Researcher: The target is a transposase IS110-like N-terminal domain-containing protein from Pseudomonadota: MSAETIIGIDVSRDWLDGFCLPGKQRFRLQNSPDGYARLLETLQSMPDGLKVGFEATGGQEWALWRVLISMGINAVQLPPAQIKAFAFSMGKRAKTDQIDAELIARFMVVRP

The starting nanobody, numbered sequentially, is: QVQLVESGGGVVQPGRSLRLSCAASGFTSGILIMGWYRQAPGKQRELVARIVVRSGGTNYADSVKGRFTISRDNSKNTMYLQMNSLKPEDTAVYYCAAFAFVSRHDPGEHWGQGTQVTVSS

The two are predicted to dock like this:
Amino acid sequence: MSAETIIGIDVSRDWLDGFCLPGKQRFRLQNSPDGYARLLETLQSMPDGLKVGFEATGGQEWALWRVLISMGINAVQLPPAQIKAFAFSMGKRAKTDQIDAELIARFMVVRP
Amino acid sequence: QVQLVESGGGVVQPGRSLRLSCAASGFTSGILIMGWYRQAPGKQRELVARIVVRSGGTNYADSVKGRFTISRDNSKNTMYLQMNSLKPEDTAVYYCAAFAFVSRHDPGEHWGQGTQVTVSS
């Protein structure tokens, strides 16, 4: 069985914040053409079977989606409500209710 | 105005070589990926080779591995496809493609008009 690499990406106006499993690496890149160029370089160094997930938030994620699809990367847009329900079901009482890259990645691991 | 212009197509005998070129112009924001696609009559367009501009990393369709080489001239914004040991099944229209931002927020695919490659006796 090959190990599956999963990356959660938290997309904001200015940033792409990533969290990788199982290795637990983090990264921050600009949400800009240069940041996407660096993202592709990063993703190219990873094993086959890479999965990338991010929150479907209605706009800021559009460029990320297009870039990932253009490379044939396995990308999944995730509903925010399902991610929040996952956090609640794990007994997390978030001190904030923000979804971050780690939460996205861990949801990707367990989702059906 | 962004533009991709292919050249180098033609008619060749099996076992021969061709070199395709793609000149890119008007791309002032970064091109992320360049590639060659081909479409034979009655078939879907398929990826032949791809190069990630920043890293130089390449990918090839299985059917062309070991025979075709994609490369890029960093100084001229020109991409090449060296096609060796050509076979009749390589006959297709070959398209240059670039995935790029032409504005800060809108990445997209850009295509050339294609160049015909015909491999026959």

Modeller: All structures and outcomes here are computed, so they are plausible predictions that no measurement has confirmed.

Researcher: What does His105Tyr/Gly108Lys do in the binder's CDR3 loop?

Modeller: It is computed to be favorable and becomes the reference, the design that further edits build on. His105 only grazes target Trp62, whereas tyrosine hydrogen-bonds to the backbone of target Arg13 and rests against Asn31. Binder position 108 just brushes target Arg66 either way. Tyrosine's longer reach and hydroxyl may explain the gain, though neither edit is isolated.

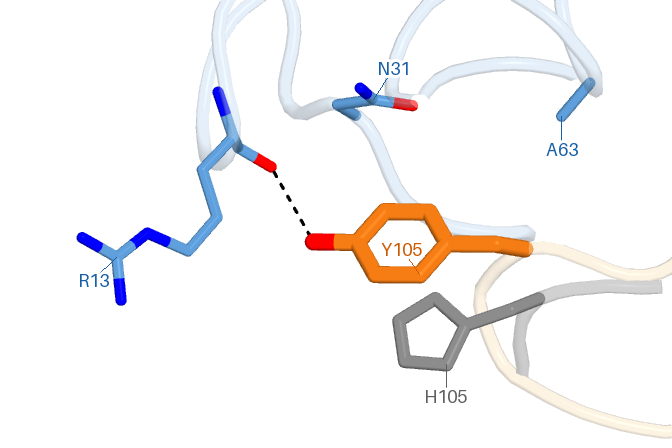
His105Tyr near target Arg13, Asn31 and Ala63, with the old side chain gray, the new one orange and target residues blue. Dashes in these pictures mark polar contacts in a single prediction; the description keeps to bonds found in a majority of the models.

Researcher: And Arg50Tyr/Phe101Leu, in CDR2 and CDR3?

Modeller: That variant is far less likely to bind, by the model. In the reference, binder Arg50 lies against target Met71 and hydrogen-bonds to its backbone, while Phe101 covers target Pro33, Tyr36 and Ala63. The variant has no reliable placement, so lost hydrogen bonding and reduced nonpolar coverage are only possible causes.

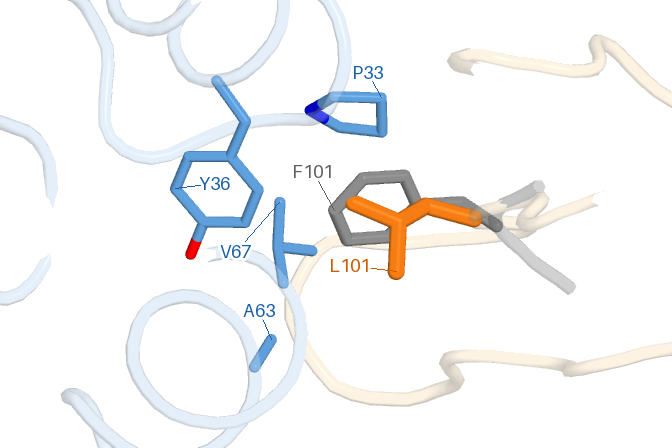
Phe101Leu beside target Pro33, Tyr36, Ala63 and Val67.

Researcher: How does Ser55Thr/Thr58Ile fare in CDR2?

Modeller: It is computed to be unfavorable. Like serine, Thr55 touches target Glu41 and hydrogen-bonds to Gln44, and binder position 58 barely reaches that glutamine before or after. The contacts don't explain the decline.

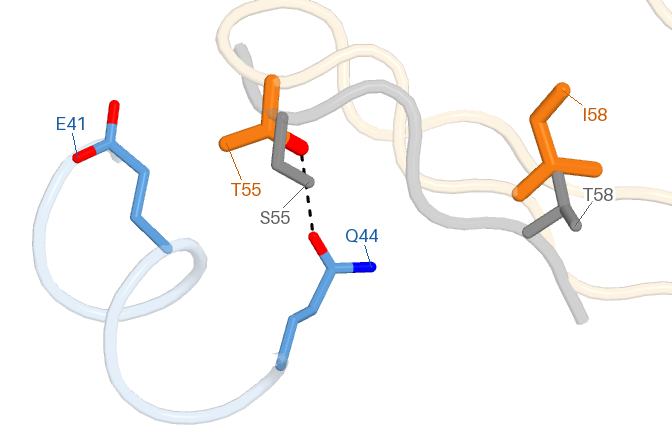
Ser55Thr/Thr58Ile with target Glu41 and Gln44.

Researcher: What about Phe101Lys alone?

Modeller: By the model, binding becomes much less likely, and no dependable pose emerges. The binder's phenyl ring sits on a largely nonpolar patch formed by target Pro33, Tyr36 and Ala63. A flexible, charged lysine is probably a poor substitute there, since burying its charge means giving up water.

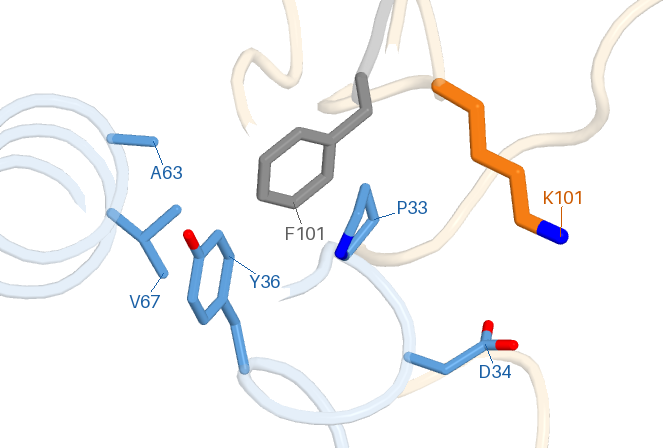
Phe101Lys among target Pro33, Asp34, Tyr36, Ala63 and Val67.

Researcher: What happens with Gly57Gln/Phe99Tyr, in CDR2 and CDR3?

Modeller: The pair is computed to be strongly unfavorable, leaving the complex uncertain. Binder Gly57 skims target Gln44, and Phe99 leans on a target helix at Arg66, Val67 and Ser70. Either a new side chain at 57 or an extra hydroxyl at 99 could crowd the interface.

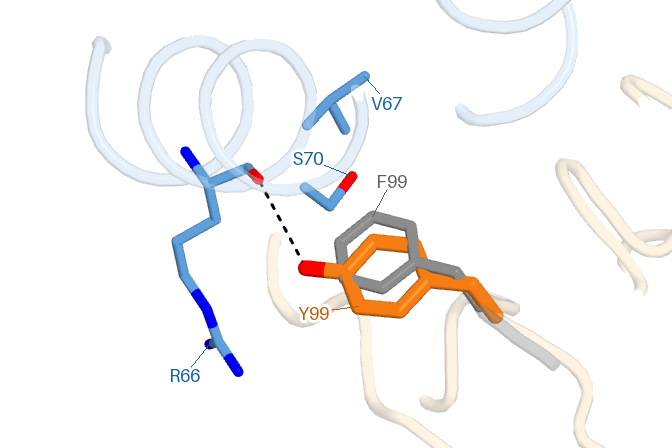
Phe99Tyr next to target Arg66, Val67 and Ser70.

Researcher: And Phe99Leu at that same position?

Modeller: This design is more likely to bind, by the model, and becomes the reference. Leucine keeps contact with target Arg66 and Val67 but leaves Ser70. Elsewhere, binder Tyr105 gains target Gln60, while binder Phe101 loses target Ala63. A smaller hydrophobic side chain may let the loop settle more comfortably.

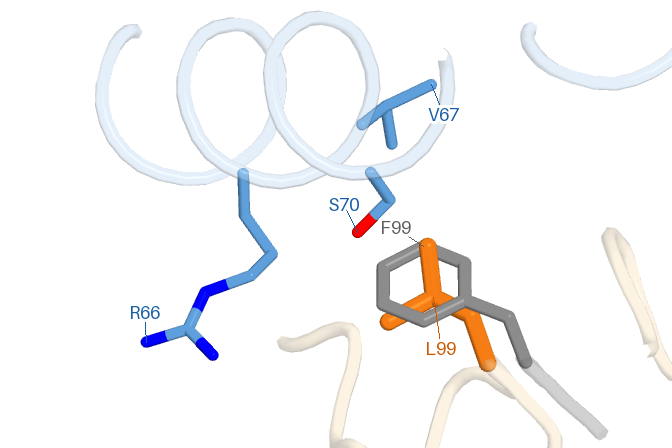
Phe99Leu with target Arg66, Val67 and Ser70.

Researcher: What does Leu32Asn do in CDR1?

Modeller: Its computed effect is very unfavorable. Leucine nestles among target Tyr36, Ala37, Leu40 and Val67, and with asparagine the binder cannot be placed with confidence. The two side chains are similar in size, so the likely problem is a polar amide on a hydrophobic surface.

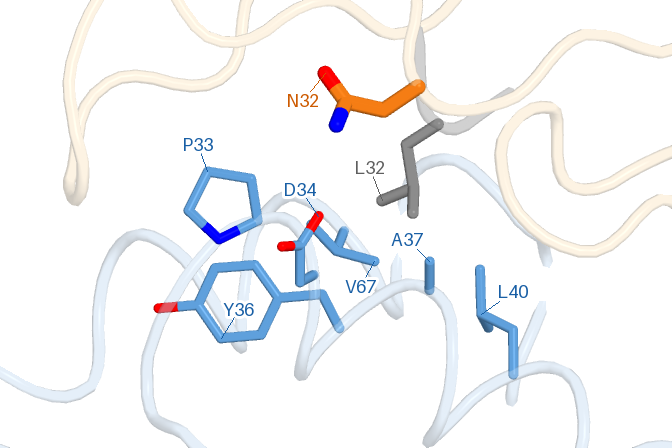
Leu32Asn amid target residues including Tyr36, Ala37, Leu40 and Val67.

Researcher: How about Leu99Thr?

Modeller: It is about as likely to bind, by the model, and the reference keeps leucine. Threonine exchanges contact with target Arg66 and Val67 for contact and a hydrogen bond with Ser70, while binder Arg54 loses its packing against target Glu41. The gains and losses seem to cancel.

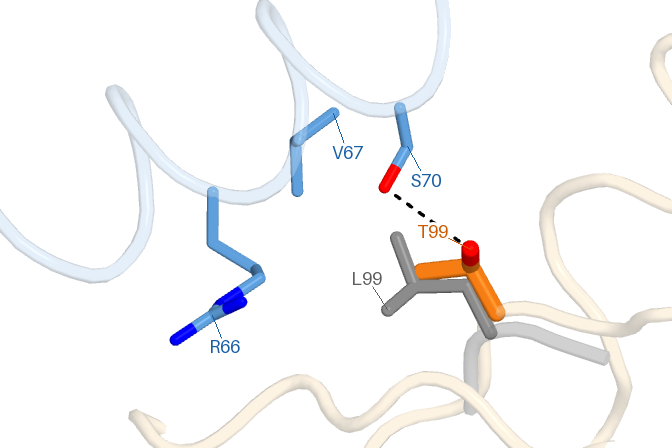
Leu99Thr alongside target Arg66, Val67 and Ser70.

Researcher: What comes of Leu32Ile/Tyr105Arg?

Modeller: Binding is far less likely, by the model, with no trustworthy pose to inspect. Isoleucine branches nearer the backbone, which could spoil the fit against target Tyr36, Ala37, Leu40 and Val67. Arginine removes the ring lying on target Asn31 and Gln60 and could bring positive charge near Arg13. Either edit might be responsible.

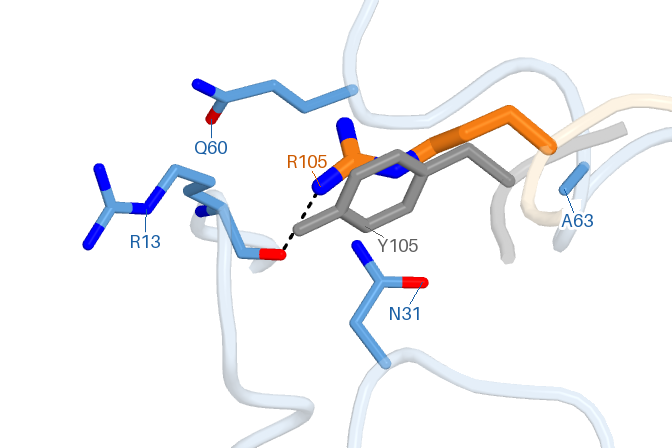
Tyr105Arg near target Arg13, Asn31, Gln60 and Ala63.

Researcher: And Tyr105Arg/Glu109Leu, both in CDR3?

Modeller: This too is computed to be strongly unfavorable. Binder Arg105 keeps the hydrogen bond to the backbone of target Arg13, but leaves Asn31 and Gln60 and lies against Arg13 itself, suggesting charge repulsion. Binder position 109 stays marginal near target Arg66, and binder Leu32 loses target Val67, so repulsion may be only part of the cost.

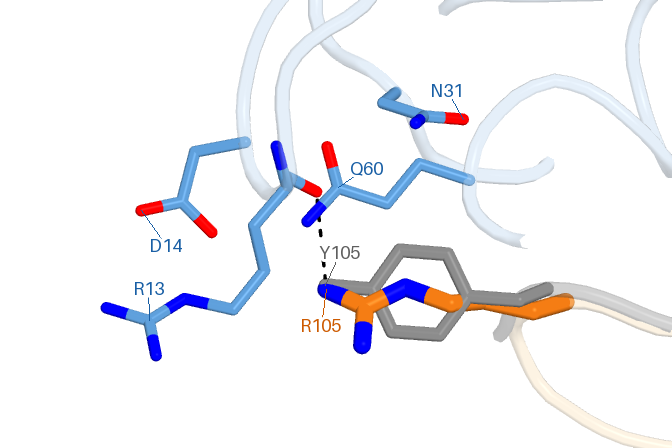
Tyr105Arg with target Arg13, Asp14, Asn31 and Gln60.

Researcher: What about Ser55Ile/Asn59Leu in CDR2?

Modeller: By the model, the variant is much less likely to bind, and its position on the target is unresolved. Isoleucine cannot make serine's side-chain hydrogen bond to target Gln44 and adds bulk at a polar site. Binder Asn59 hardly touches target Met71, but its replacement could matter too.

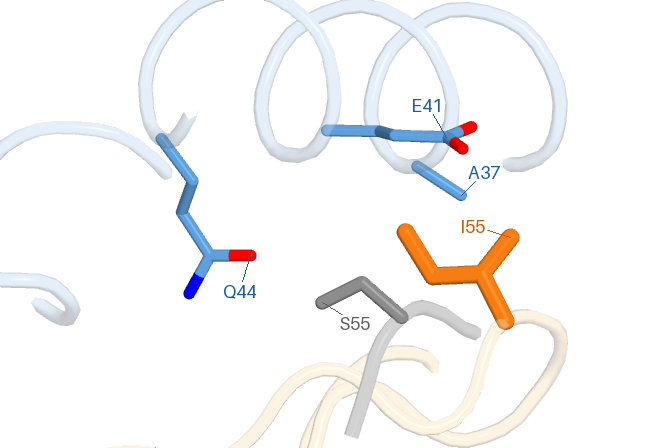
Ser55Ile beside target Ala37, Glu41 and Gln44.

Researcher: How does the trial of Tyr105Phe/Pro107Arg turn out?

Modeller: It is computed to be highly unfavorable and yields no convincing pose. Phenylalanine lacks the hydroxyl that presumably bonds to the backbone of target Arg13. Binder Pro107 fits against target Ala63, Arg66 and Val67, where arginine would add bulk and a like charge while loosening the loop. Both edits are plausible causes.

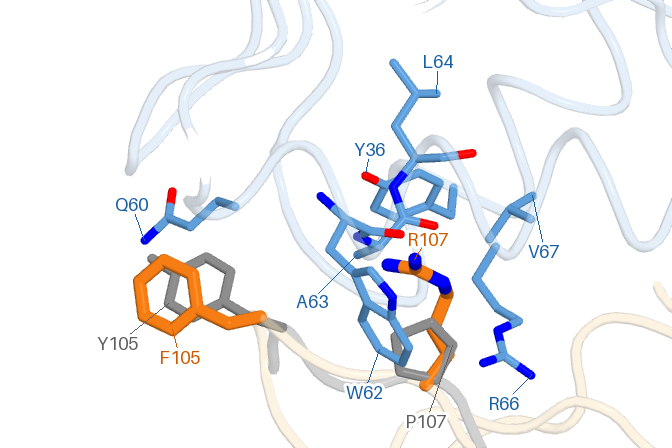
Tyr105Phe/Pro107Arg laid onto the earlier design's pose, with target residues including Gln60, Ala63, Arg66 and Val67.

Researcher: What about Ser29Phe/Ser55Gly, in CDR1 and CDR2?

Modeller: Together they make binding more likely, by the model, giving a new reference. Binder Ser29 has no stable contact, whereas phenylalanine rests on target Pro33. Gly55 gives up serine's hydrogen bond to target Gln44, but the backbones of binder Arg54 and Gly57 now bond to that glutamine. Arg54 loses its salt bridge to target Asp34, and binder Leu32 loses target Val67. The added nonpolar contact, a more pliable CDR2, or both may outweigh those losses.

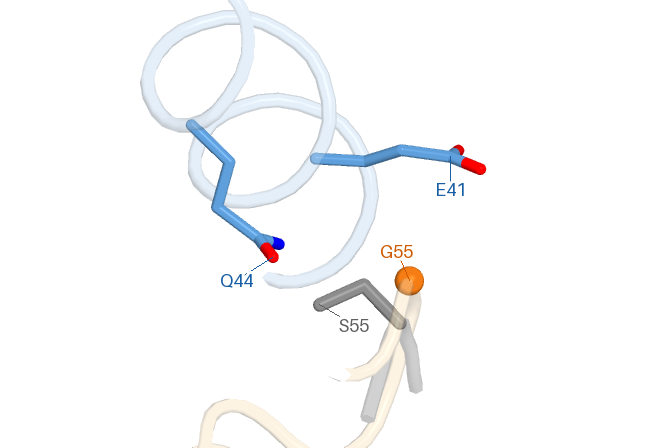
Ser55Gly near target Glu41 and Gln44.

Researcher: And Val52Thr/Tyr105Lys, in CDR2 and CDR3?

Modeller: The computed result is unfavorable. Thr52 keeps valine's contacts with target Leu40 and Met71 and hydrogen-bonds to Gln44. Binder Arg54 loses its bond to that glutamine but regains target Asp34. Lys105 still bonds to the backbone of target Arg13, yet leaves Asn31 and Gln60. Binder Arg104 also loses its salt bridge to target Asp14 and its bond to Asn31's backbone, so the tyrosine ring may help position its neighbor.

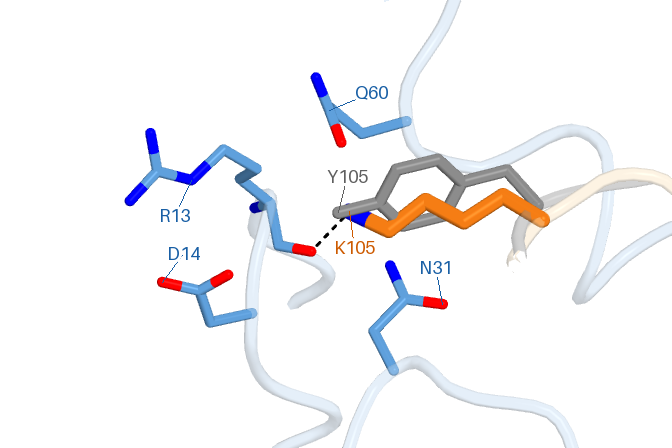
Tyr105Lys among target Arg13, Asp14, Asn31 and Gln60.

Researcher: What does Asp106Trp do in CDR3?

Modeller: It is computed to be roughly neutral and is not carried forward. Aspartate has no lasting target contact, and tryptophan merely grazes target Arg66. This position appears too peripheral for a large ring to add much.

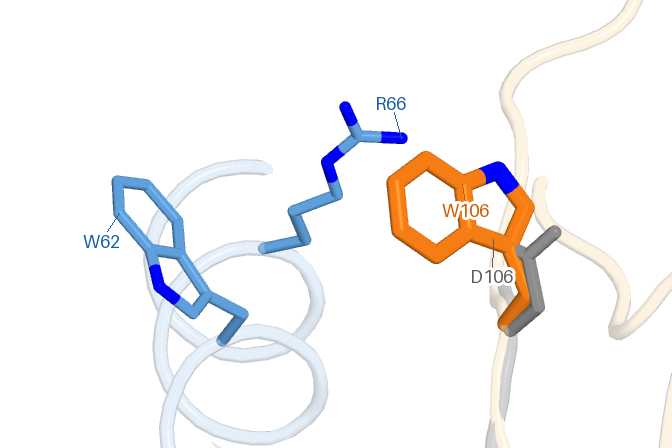
Asp106Trp with target Trp62 and Arg66.

Researcher: How about Gly57Tyr/Phe101Met?

Modeller: That design is far less likely to bind, by the model. Tyr57 touches target Gln44 but lacks glycine's backbone hydrogen bond to it. Met101 still meets target Pro33 and Tyr36, though without a flat aromatic face. The lost bond, poorer packing, or both could account for the drop.

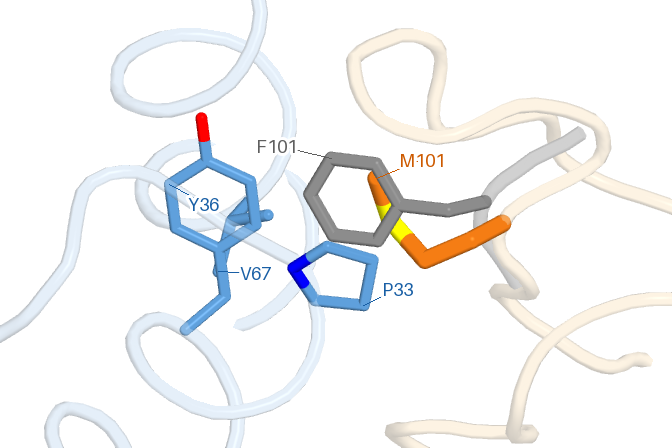
Phe101Met beside target Pro33, Tyr36 and Val67.

Researcher: What follows from Leu99Tyr/Asp106Gly?

Modeller: The combination is computed to be very unfavorable, with no reliable arrangement of the complex. Binder Leu99 sits against target Val67 and Ser70 in the current reference, and tyrosine may be too long there, consistent with the earlier trial containing Tyr99. Neither trial isolates it, however, and glycine could unsettle CDR3 even though Asp106 has no steady target partner.

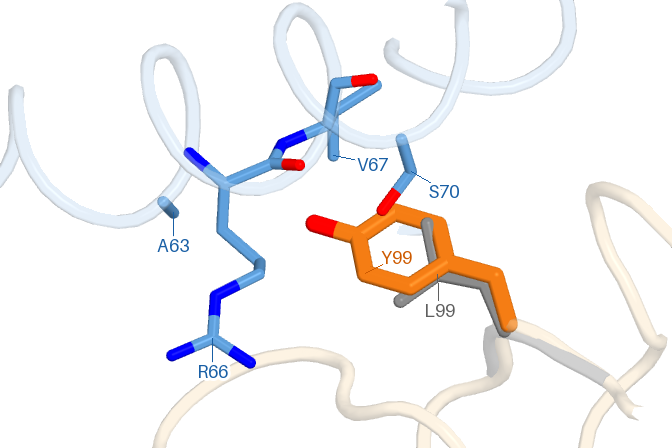
Leu99Tyr laid onto the earlier design's pose, near target Ala63, Arg66, Val67 and Ser70.

Researcher: And the charge reversal Lys108Glu?

Modeller: By the model, it makes binding less likely. Lysine has no persistent target contact, glutamate just reaches target Arg66, and binder Glu109 gains a hydrogen bond to target Ser70. These contacts leave the result unexplained.

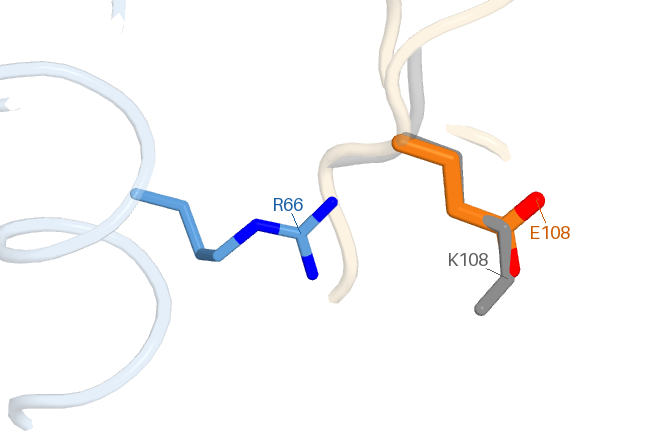
Lys108Glu near target Arg66.

Researcher: What does Arg54His do in CDR2?

Modeller: It is computed to be strongly unfavorable, and the pose becomes uncertain. Arginine stretches along target Ala37, Arg38 and Glu41, forming a salt bridge with Glu41 while its backbone bonds to Gln44. Histidine is shorter and mostly uncharged, so it probably cannot replace that reach and charge pairing, even if it eases repulsion from target Arg38.

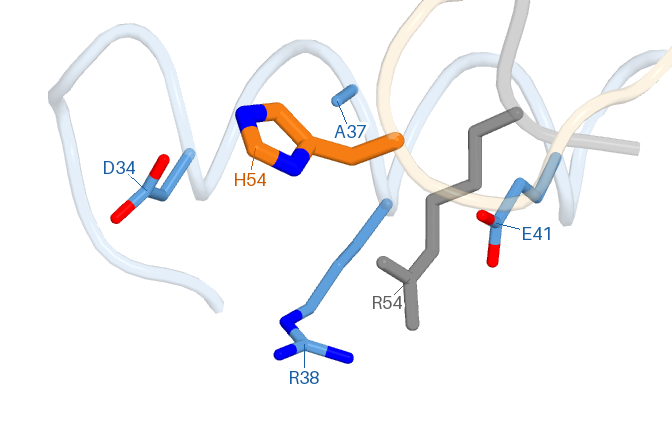
Arg54His with target Asp34, Ala37, Arg38 and Glu41.

Researcher: Which design is best overall?

Modeller: The reference carrying Ser29Phe/Ser55Gly/Phe99Leu/His105Tyr/Gly108Lys. It is far more likely to bind than the start, by the model, and its interface is confidently predicted. Its sequence is: QVQLVESGGGVVQPGRSLRLSCAASGFTFGILIMGWYRQAPGKQRELVARIVVRGGGTNYADSVKGRFTISRDNSKNTMYLQMNSLKPEDTAVYYCAALAFVSRYDPKEHWGQGTQVTVSS

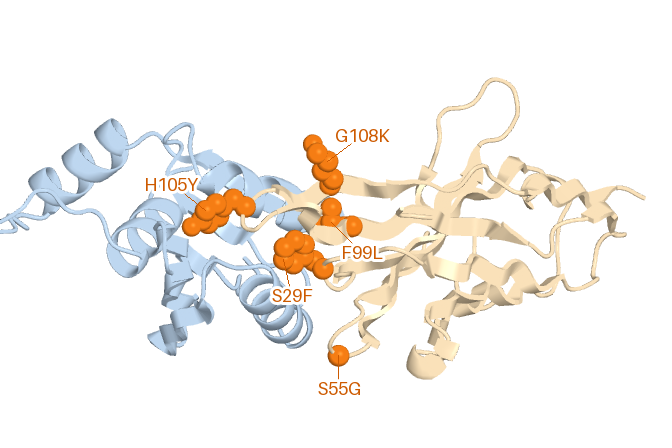
The whole final complex, with the target pale blue, the binder pale orange and side chains that differ from the start as orange spheres.

Researcher: What does this target want from a binder?

Modeller: The predictions favor hydrophobic coverage of its helices. Binder Leu32 on target Tyr36 and Ala37, and binder Phe101 on target Pro33 and Tyr36, have the clearest support from single edits. The binder's Phe29, Ile33, Val52 and Pro107 extend that surface, and position 99 does best with a modest side chain, leucine or threonine.

Around that core, they favor specific polar partners: binder Arg54 for target Glu41, Arg50 for the backbone of target Met71, and Arg104 for target Asp14. Binder Tyr105 combines a hydrogen bond to target Arg13's backbone with packing on Asn31 and Gln60. Glycines at binder positions 55 and 57 accompany backbone bonding to target Gln44.

The predictions argue against asparagine at binder position 32, lysine at 101, histidine at 54 and glutamate at 108. With less certainty, because those edits come in pairs, they also discourage positive charge at 105 or 107, tyrosine at 99, and added bulk at 55 or 57.